The target is the Ty3 transposon capsid-like protein domain-containing protein from Gossypium.

Target sequence: MYARGIREHFGTDSFIDPMTELVILKQHGSVDQFHDGFLSLLNLLNLPEQHALSIFISNLKTEIGQYLKLFKPQTLVEGYNLARQVKNIVLGQVKKGFTVGSASSSS

Starting binder, a nanobody numbered sequentially along the chain shown: QVQLAESGGGLVQPGGSLRLSCSASGGISRFLIMGWYRQAPGKQRELVASIVRTRGGTTNYADSVKGRFTISRDNVEKRVYLEMNNLKPEDTAVYYCNAERGASEYWGQGTQVTVSS

Predicted complex (target, then binder):
């Protein structure tokens, strides 16, 4: 079952353990791109959601992942939605820092 | 030593269509995620579209191109395509093929798309 599914998804020239690929997959672009890749690998596995969620958080871009560790989402859906929201919060804080706080409000 | 090669760029009038193509040395099957980014002069490089390797694989599009652009992956031709329809002047940019495998990311040299009014 696993061998057949792996061959169909990765082709004959690819010999990659889906669990290994899941663990090493990192966010390079958007949270949405990472999530899409993550789910495609997770669907080939029988991994408890709690462990999958830990890997998901750990392999996000550091800035986003650190916020998610504070909020402690309980499901992959919650983790994904929080990661998208955290990106927007970080972008908003950067804009405020450049506009309001960079020179004038420092204590 | 992965090499990505883009083709299909060019000059087109508004409302026109183009089809971009990307190939990789050694084929594309090893890349979990492939996609297209673009960069206009003076702007940051932005995602246009991405596609996951697996059958039924999820596509992702920038809001600005949804409904006009279609990404596809052809295992027989070993290529990823971007079909661009109803092109607008704001689509003018250098378009880059991107591929991801685990912790590694690869880029092509880019192909120019110009939509002249």
């Amino acid at each position: 079952m696993y061998a057949r599914g792996i061959r169909e998804h990765f082709g004959t020239d690819s010999f990659i353990d889906p669990m290994t690929e899941l663990v090493i997959l990192k966010q390079h672009g958007s949270v949405d791109q990472f999530h899409d890749g993550f789910l495609s690998l997770l669907n080939l596995l029988n991994l408890p959601e709690q462990h999958a969620l830990s890997i998901f958080i750990s392999n996000l871009k550091t800035e986003i992942g650190q916020y998610l560790k504070l909020f402690k989402p309980q499901t992959l859906v919650e983790g994904y939605n929080l990661a998208r929201q955290v990106k927007n919060i970080v972008l908003g804080q950067v804009k405020k820092g450049f506009t309001v706080g960079s020179a004038s409000s420092s204590s | 030593q992965v090499q990505l090669a883009e083709s299909g760029g060019g000059l087109v009038q508004p409302g026109g269509s183009l089809r971009l193509s990307c190939s990789a040395s050694g084929g594309i099957s090893r890349f979990l995620i492939m996609g297209w980014y673009r960069q206009a002069p003076g702007k940051q490089r932005e995602l246009v579209a991405s596609i996951v390797r697996t059958r039924g694989g999820t596509t992702n599009y920038a809001d600005s191109v949804k409904g006009r652009f279609t990404i596809s992956r052809d295992n027989v031709e070993k290529r990823v395509y971007l079909e661009m329809n109803n092109l607008k002047p704001e689509d003018t940019a250098v378009y880059y093929c991107n591929a991801e495998r685990g912790a590694s990311e690869y880029w092509g040299q880019g192909t120019q798309v110009t939509v002249s009014s």

Whether a change strengthens, weakens or preserves binding is judged by computation, and the structures are computed models too; nothing here is measured.

## Variant 1: positions 100, 101 and 103

Problem: In CDR3 of the starting design, Glu100 packs against the target's His28, Arg101 just reaches target Ile16, and Ala103 lightly touches target Ile24, Lys26 and His28. The edits are Glu100→His, Arg101→Leu and Ala103→Val. State whether together they are favourable or unfavourable for binding.

Solution: Strongly unfavourable, by prediction, so the starting design stays the best design so far. The model finds no dependable placement for this variant, so there are no new contacts to read. Arg101→Leu does remove a positive charge, which may matter, but three edits share the result.

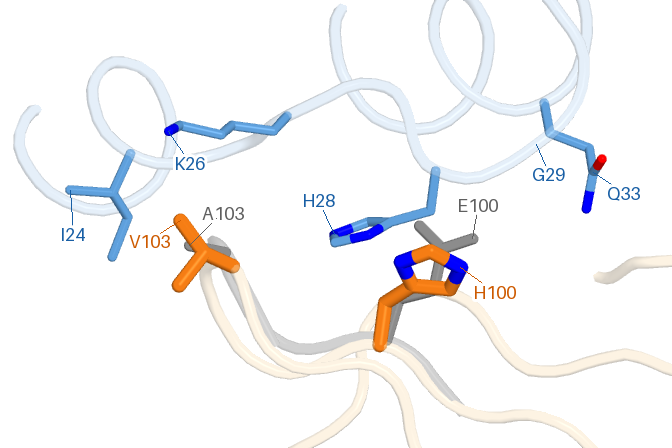
Close-up of Glu100→His and Ala103→Val, the variant laid onto the earlier design's pose, with the old side chains gray, the new ones orange and target Ile24, Lys26, His28, Gly29 and Gln33 blue. Only one of the repeated predictions is pictured each time, with dashes for its possible hydrogen bonds; the description keeps to bonds found in a majority of the models.

## Variant 2: position 32

Problem: Leu32 in CDR1 packs against the target's Leu25, Gly37 and Leu41. For my report I need a short answer, if you would be so kind: what is the expected effect of Leu32→Phe on binding?

Solution: It is expected to diminish binding greatly, and Leu32 is kept. No trustworthy pose emerges. The likely reason is size: Phe is a bulkier, flat aromatic side chain, and the space that holds Leu may not admit it.

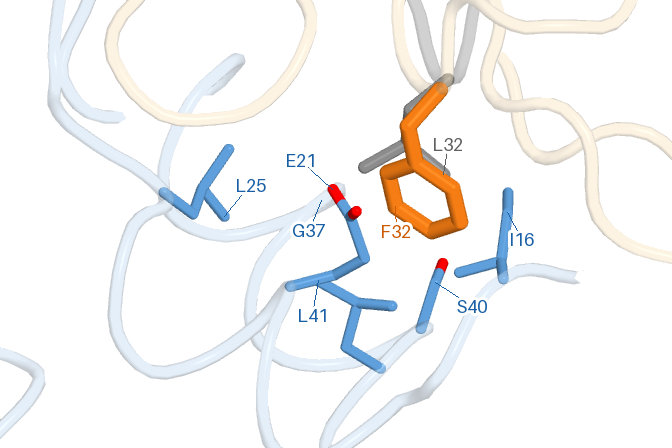
Close-up of Leu32→Phe, with target Ile16, Glu21, Leu25, Gly37, Ser40 and Leu41.

## Variant 3: position 104

Problem: Ser104, late in CDR3, makes only slight contact with the target's His28. Could you kindly advise me whether Ser104→Thr weakens or strengthens the predicted grip of this binder on the target?

Solution: It weakens it, and by a wide margin in the prediction, so Ser104 stays. The model cannot place the variant with any certainty. Thr adds just one methyl group to Ser, and so slight a contact with His28 does not explain so large a drop.

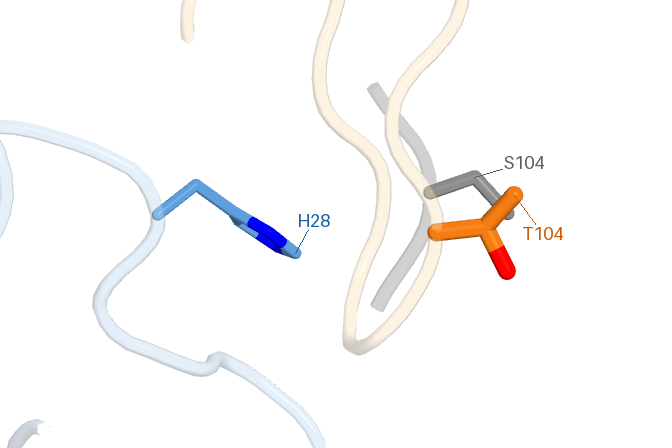
Close-up of Ser104→Thr, with target His28.

## Variant 4: positions 32, 52 and 100

Problem: Three edits come together: Leu32→Ile, Val52→Thr and Glu100→Gln. Leu32 packs on target Leu25, Gly37 and Leu41; Val52, in CDR2, on target Asp36 and Gly37; Glu100 on target His28. State whether this set is favourable or unfavourable for binding.

Solution: Favourable, by prediction, and all three edits are carried forward. Ile32 keeps all of Leu32's contacts. Thr52 packs on target Asp36 and Ser40, and Gln100 stays on His28 while adding a hydrogen bond to target Gln33. Elsewhere, the salt bridge to target Glu21 passes from Arg53 to Arg101, and Arg53 now packs on Ile16. The polar Thr and Gln probably suit these polar neighbours, but the gain cannot be divided among the edits.

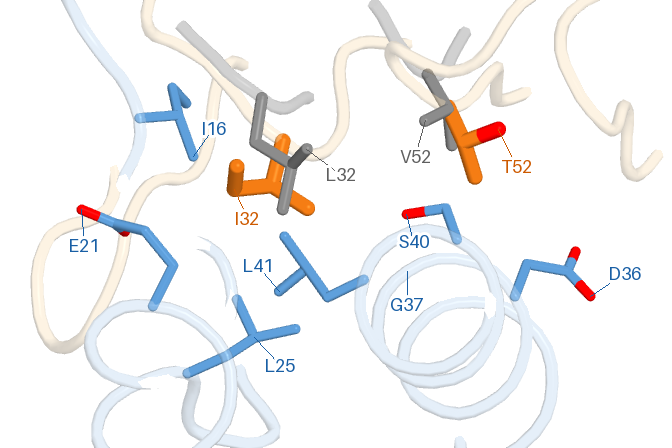
Close-up of Leu32→Ile and Val52→Thr, with target Ile16, Glu21, Leu25, Asp36, Gly37, Ser40 and Leu41.

## Variant 5: positions 33, 102 and 104

Problem: In the best design so far, Ile33 packs on the target's Gln33 and Gly37. Gly102 uses its backbone to hydrogen-bond the backbone of target Lys26 and also His28, while Ser104 grazes His28. What is the expected effect on binding of Ile33→Val, Gly102→Asp and Ser104→Asn together?

Solution: They are expected to diminish binding severely, and none is kept. The predicted complex has no reliable arrangement. Asp brings a charged side chain to a position that had none, which may disturb the backbone bonds there, though the other two edits could also be at fault.

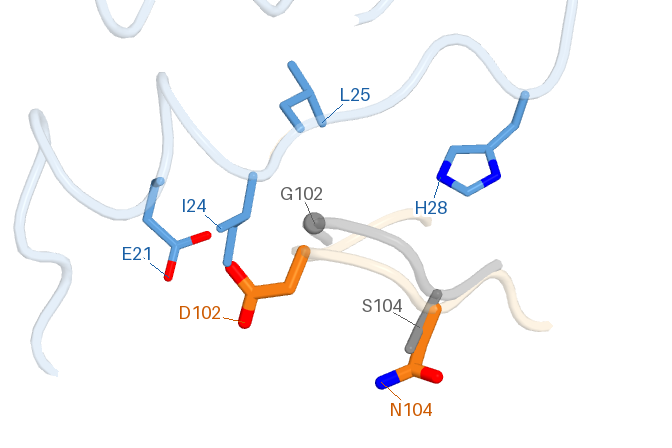
Close-up of Gly102→Asp and Ser104→Asn, the variant laid onto the earlier design's pose, with target Glu21, Ile24, Leu25 and His28.

## Variant 6: position 101

Problem: Arg101 in CDR3 now packs on the target's Glu21 and forms a salt bridge with it. Could you kindly advise me whether Arg101→His weakens or strengthens the predicted grip on the target?

Solution: It weakens it, with a large predicted loss, and Arg101 is retained. The model offers no pose worth trusting. His is shorter than Arg and often uncharged, so it is probably a poorer partner for an acidic residue such as Glu21.

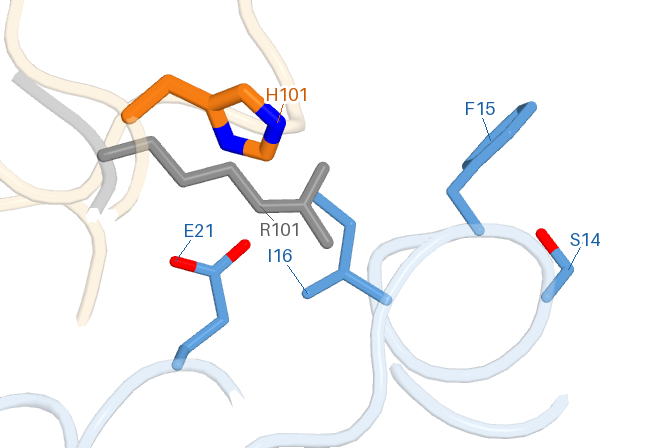
Close-up of Arg101→His, with target Ser14, Phe15, Ile16 and Glu21.

## Variant 7: positions 30, 102 and 105

Problem: Arg30 in CDR1 has a marginal contact with target Ile16, Gly102 holds its backbone bonds to target Lys26 and His28, and Glu105 packs on His28. State whether Arg30→His, Gly102→Ser and Glu105→Asp, made together, are favourable or unfavourable for binding.

Solution: Unfavourable, and heavily so in the prediction; the best design so far is unchanged. No clear placement survives. Asp keeps the negative charge of Glu but is shorter, so it may fall short of His28. The blame cannot be assigned to one edit.

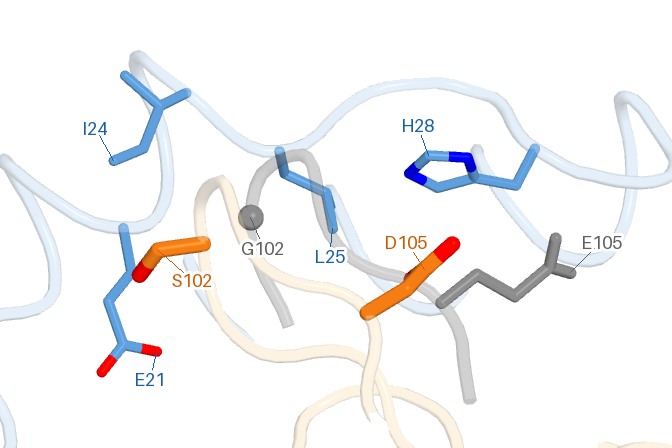
Close-up of Gly102→Ser and Glu105→Asp, with target Glu21, Ile24, Leu25 and His28.

## Variant 8: positions 54 and 59

Problem: Both edits lie in CDR2. Thr54 packs on the target's Ser40, and Thr59 sits at the fringe of target Asp36. For my report, what is the expected effect of Thr54→Asp with Thr59→Asp on binding?

Solution: They are expected to enhance binding, and both are carried forward. Asp54 still packs on Ser40, a polar neighbour that an acidic side chain can plausibly suit. Asp59 has no lasting contact with the target. Nearby, Ser29 now packs on target Ser14, and Arg53 hydrogen-bonds to that residue's backbone. Which edit brings the gain is unresolved.

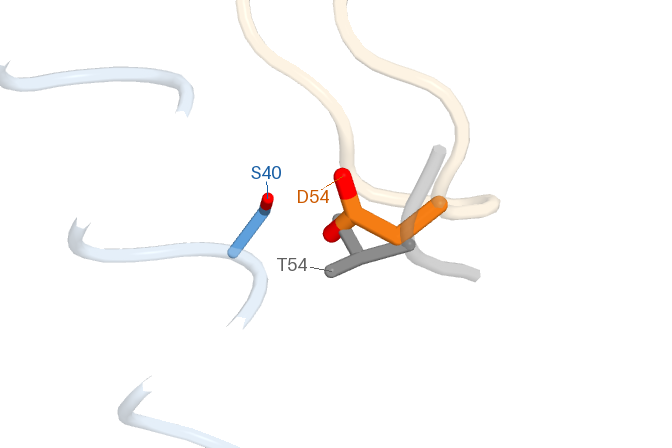
Close-up of Thr54→Asp, with target Ser40.

## Variant 9: positions 33, 50 and 54

Problem: Ile33 packs on target Gln33 and Gly37, Ser50 in CDR2 packs on the same Gln33, and Asp54 packs on target Ser40. Could you kindly advise me whether Ile33→Phe, Ser50→Asp and Asp54→Pro together weaken or strengthen the predicted grip?

Solution: They weaken it, again by a large predicted margin, and are all dropped. Yet contacts are gained: Phe33 also reaches target Leu25, Asp50 hydrogen-bonds to Gln33, Pro54 also touches Leu41, Gly57's backbone bonds to Ser40, and Thr58 bonds to Asp36. Lost are Ile32's packing on Gly37 and the contacts of Ser29 and Arg53 with Ser14. This balance does not plainly explain the drop.

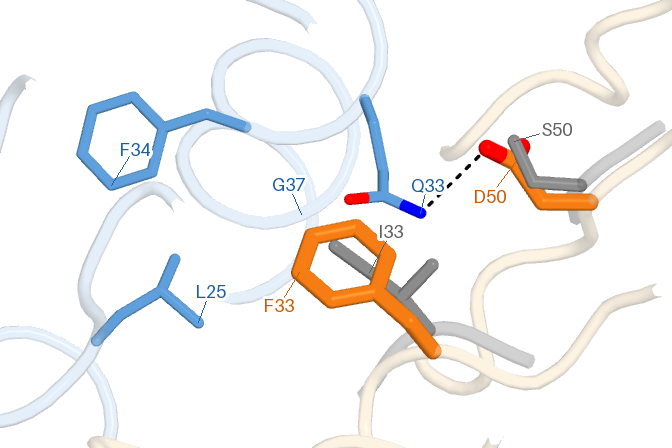
Close-up of Ile33→Phe and Ser50→Asp, with target Leu25, Gln33, Phe34 and Gly37.

## Variant 10: position 50

Problem: Ser50, in the best design so far, packs only on the target's Gln33. State whether Ser50→Tyr is favourable or unfavourable for binding.

Solution: Favourable, by prediction, and Tyr50 is carried forward. It packs on target Asp32, Gln33 and Asp36, and its side chain hydrogen-bonds to Asp36 and to the backbone of Asp32. Framework Leu47 regains its packing on Gln33, while Arg53 loses its bond to the Ser14 backbone. Tyr is larger than Ser and keeps a hydroxyl, which likely lets it cover more surface and still bond with polar groups. As the only edit, it earns the credit.

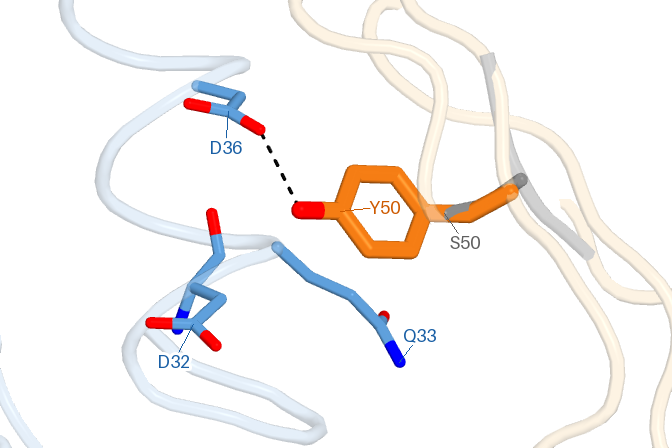
Close-up of Ser50→Tyr, with target Asp32, Gln33 and Asp36.

## Variant 11: position 50 again

Problem: Tyr50 now packs on target Asp32, Gln33 and Asp36 and hydrogen-bonds to Asp36 and the Asp32 backbone. What is the expected effect of Tyr50→Arg on binding?

Solution: It is expected to diminish binding greatly, and Tyr50 stays. The model cannot settle the variant on the target. A positive charge near two acidic residues might look attractive, so charge alone does not account for this; losing Tyr's aromatic packing may be part of it.

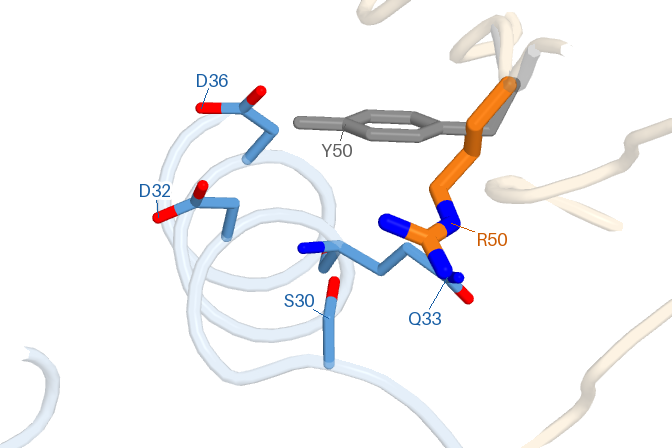
Close-up of Tyr50→Arg, the variant laid onto the earlier design's pose, with target Ser30, Asp32, Gln33 and Asp36.

## Variant 12: position 102

Problem: Gly102 has no side chain and meets the target through backbone hydrogen bonds to Lys26 and His28. Could you kindly advise me whether Gly102→Phe weakens or strengthens the predicted grip?

Solution: It weakens it, with a steep predicted fall, and Gly102 is kept. No convincing pose is found. This time the edit is alone, so the loss belongs to it. A large aromatic side chain probably crowds a spot where the backbone lies close to the target.

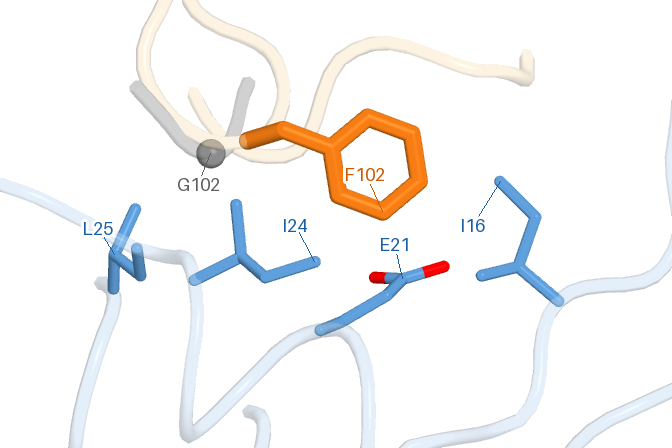
Close-up of Gly102→Phe, with target Ile16, Glu21, Ile24 and Leu25.

## Variant 13: positions 52, 102 and 105

Problem: Thr52 packs on target Asp36, Gly102 keeps its two backbone bonds, and Glu105 packs on target His28. State whether Thr52→Tyr, Gly102→Ile and Glu105→Thr are, as a set, favourable or unfavourable for binding.

Solution: Unfavourable, by a large predicted margin, and the set is discarded. The placement of the variant is too uncertain to read. Ile at 102 again puts bulk where Gly has none, a likely contributor, but the other edits may add to the harm.

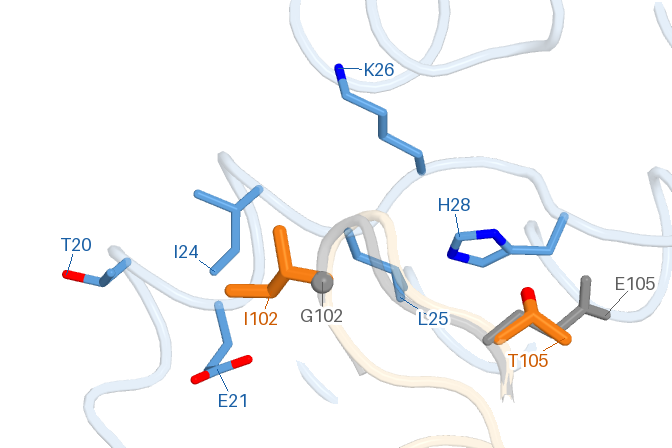
Close-up of Gly102→Ile and Glu105→Thr, the variant laid onto the earlier design's pose, with target Thr20, Glu21, Ile24, Leu25, Lys26 and His28.

## Variant 14: positions 102 and 104

Problem: Gly102 bonds through its backbone to target Lys26 and His28, and Ser104 lightly meets His28. What is the expected effect of Gly102→Asp with Ser104→Tyr on binding?

Solution: They are expected to diminish binding, plainly rather than drastically, and neither is kept. Asp102 packs on target Ile24, but both backbone bonds are gone. Tyr104 gets no closer to His28 than Ser did. Arg101 loses Glu21, and Arg53 takes over that salt bridge while leaving Ile16. The lost backbone bonds are a likely cause, though the two edits are not separated.

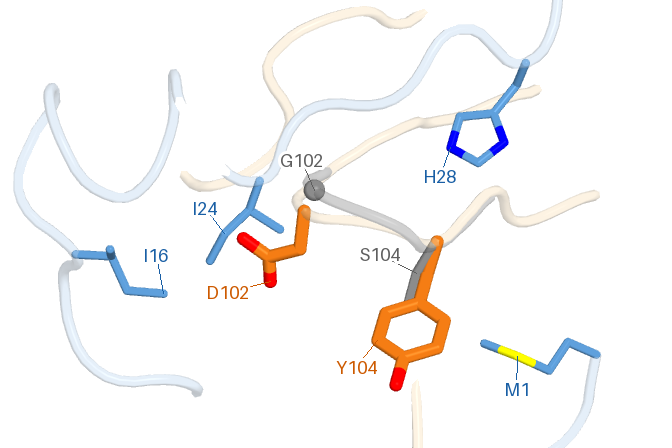
Close-up of Gly102→Asp and Ser104→Tyr, the old binder laid onto the new pose, with target Met1, Ile16, Ile24 and His28.

## Variant 15: position 102 again

Problem: Gly102 is edited by itself, from the same backbone bonds to target Lys26 and His28. Could you kindly advise me whether Gly102→Tyr weakens or strengthens the predicted grip?

Solution: It weakens it, and the predicted loss is large, so Gly102 remains. Tyr102 packs on target Glu21 and Ile24 and keeps the backbone bond with Lys26, but not the one to His28. Arg101 gives up Glu21 to Arg53, and Leu47 leaves Gln33. The bulky side chain probably displaces its neighbours, costing more than its own packing returns.

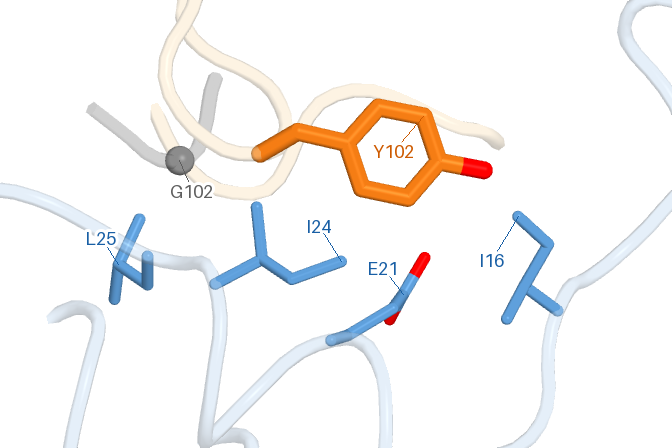
Close-up of Gly102→Tyr, with target Ile16, Glu21, Ile24 and Leu25.

## Variant 16: position 32 again

Problem: Ile32 packs on the target's Leu25, Gly37 and Leu41. State whether Ile32→Met is favourable or unfavourable for binding.

Solution: Very unfavourable, by prediction, and Ile32 stays. Met32 still packs on Leu25 and Leu41 but loses Gly37. Leu47 leaves Gln33, Tyr50 loses its bond to the Asp32 backbone, and Arg53 leaves Ile16. Met is hydrophobic too, but longer and more flexible, so it probably fills this space less well.

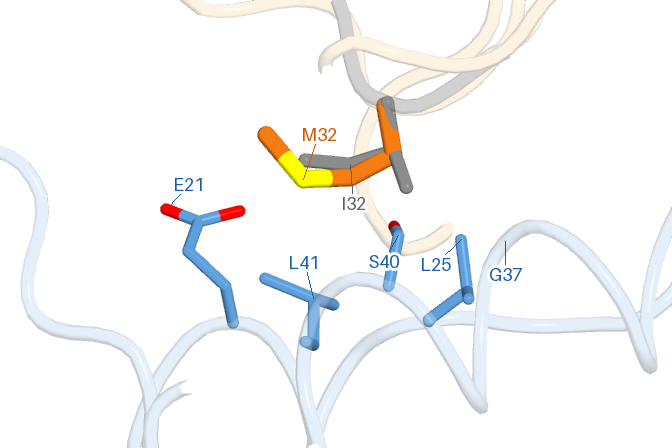
Close-up of Ile32→Met, with target Glu21, Leu25, Gly37, Ser40 and Leu41.

## Variant 17: positions 29, 53 and 102

Problem: Ser29 hydrogen-bonds to target Asp13, Arg53 packs on target Ile16, and Gly102 holds its backbone bonds. What is the expected effect of Ser29→His, Arg53→Leu and Gly102→Ser together on binding?

Solution: They are expected to diminish binding greatly, and all are rejected. His29 has only faint contact with target Ser14 and Phe15, and Leu53 has none that lasts. Ser102 keeps both backbone bonds, packs on Ile24 and hydrogen-bonds to Glu21. However, Ile32 loses Leu25, while Leu47 and Gln100 lose their contacts with Gln33. The scattered losses probably outweigh Ser102's gains, with no single edit to blame.

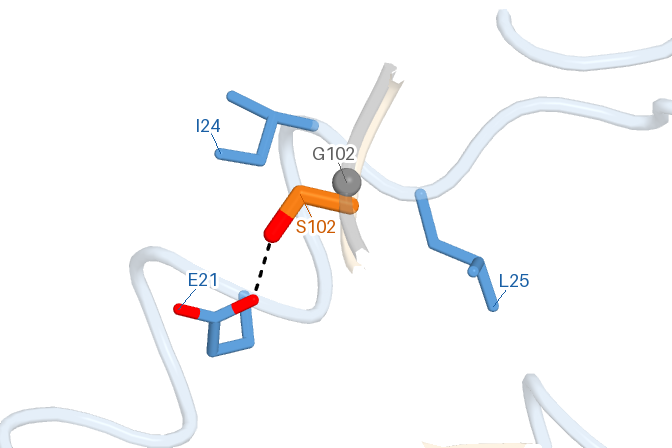
Close-up of Gly102→Ser, with target Glu21, Ile24 and Leu25.

## The best design overall

The best design overall is the one from variant 10, predicted to bind far better than the start. It carries Leu32→Ile, Ser50→Tyr, Val52→Thr, Thr54→Asp, Thr59→Asp and Glu100→Gln.

Final sequence: QVQLAESGGGLVQPGGSLRLSCSASGGISRFIIMGWYRQAPGKQRELVAYITRDRGGTDNYADSVKGRFTISRDNVEKRVYLEMNNLKPEDTAVYYCNAQRGASEYWGQGTQVTVSS

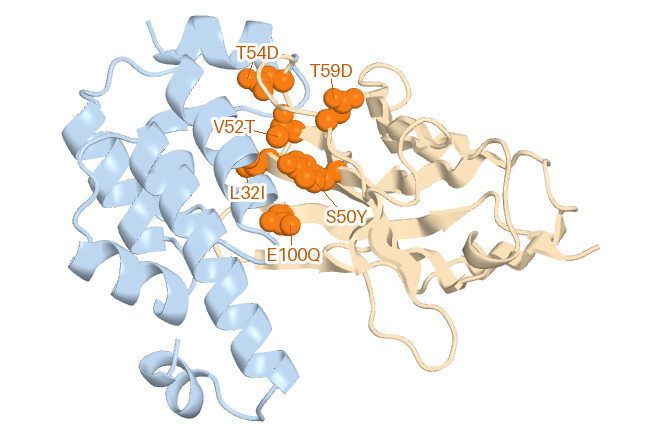
The whole final complex, target pale blue and binder pale orange, with the side chains that differ from the start as orange spheres.

## What this target wants from a binder

Problem: Which positions carry the interface, what does each need, and what should be avoided?

Solution: The predictions favor a compact hydrophobic residue at position 32, against target Leu25, Gly37 and Leu41: Ile or Leu serves, while Phe and Met each fail alone. Ile33 is best left, though Val and Phe were tried there only in company. Position 50 favors Tyr, which packs and hydrogen-bonds around target Asp32, Gln33 and Asp36; Arg fails there alone, and Asp fails alongside other edits.

In CDR3, Arg101 is favored for its charge pairing with target Glu21, and His is a poor substitute. Gly102 should stay Gly: Phe and Tyr fail alone, and Asp, Ser and Ile fail in groups. Ser104 also looks best unchanged, since even Thr is predicted to be costly, for reasons the contacts leave open. Gln100 is a sound polar choice beside target Gln33 and His28, but it arrived with other edits, as did Thr52, Asp54 and Asp59, so their separate worth is unknown. Keeping Ser29, Arg53 and Glu105 is the cautious course, as their replacements were tested only in losing groups.

Above all, the predictions warn against adding bulk where the CDR3 backbone meets the target, and against counting new contacts as proof of a better fit.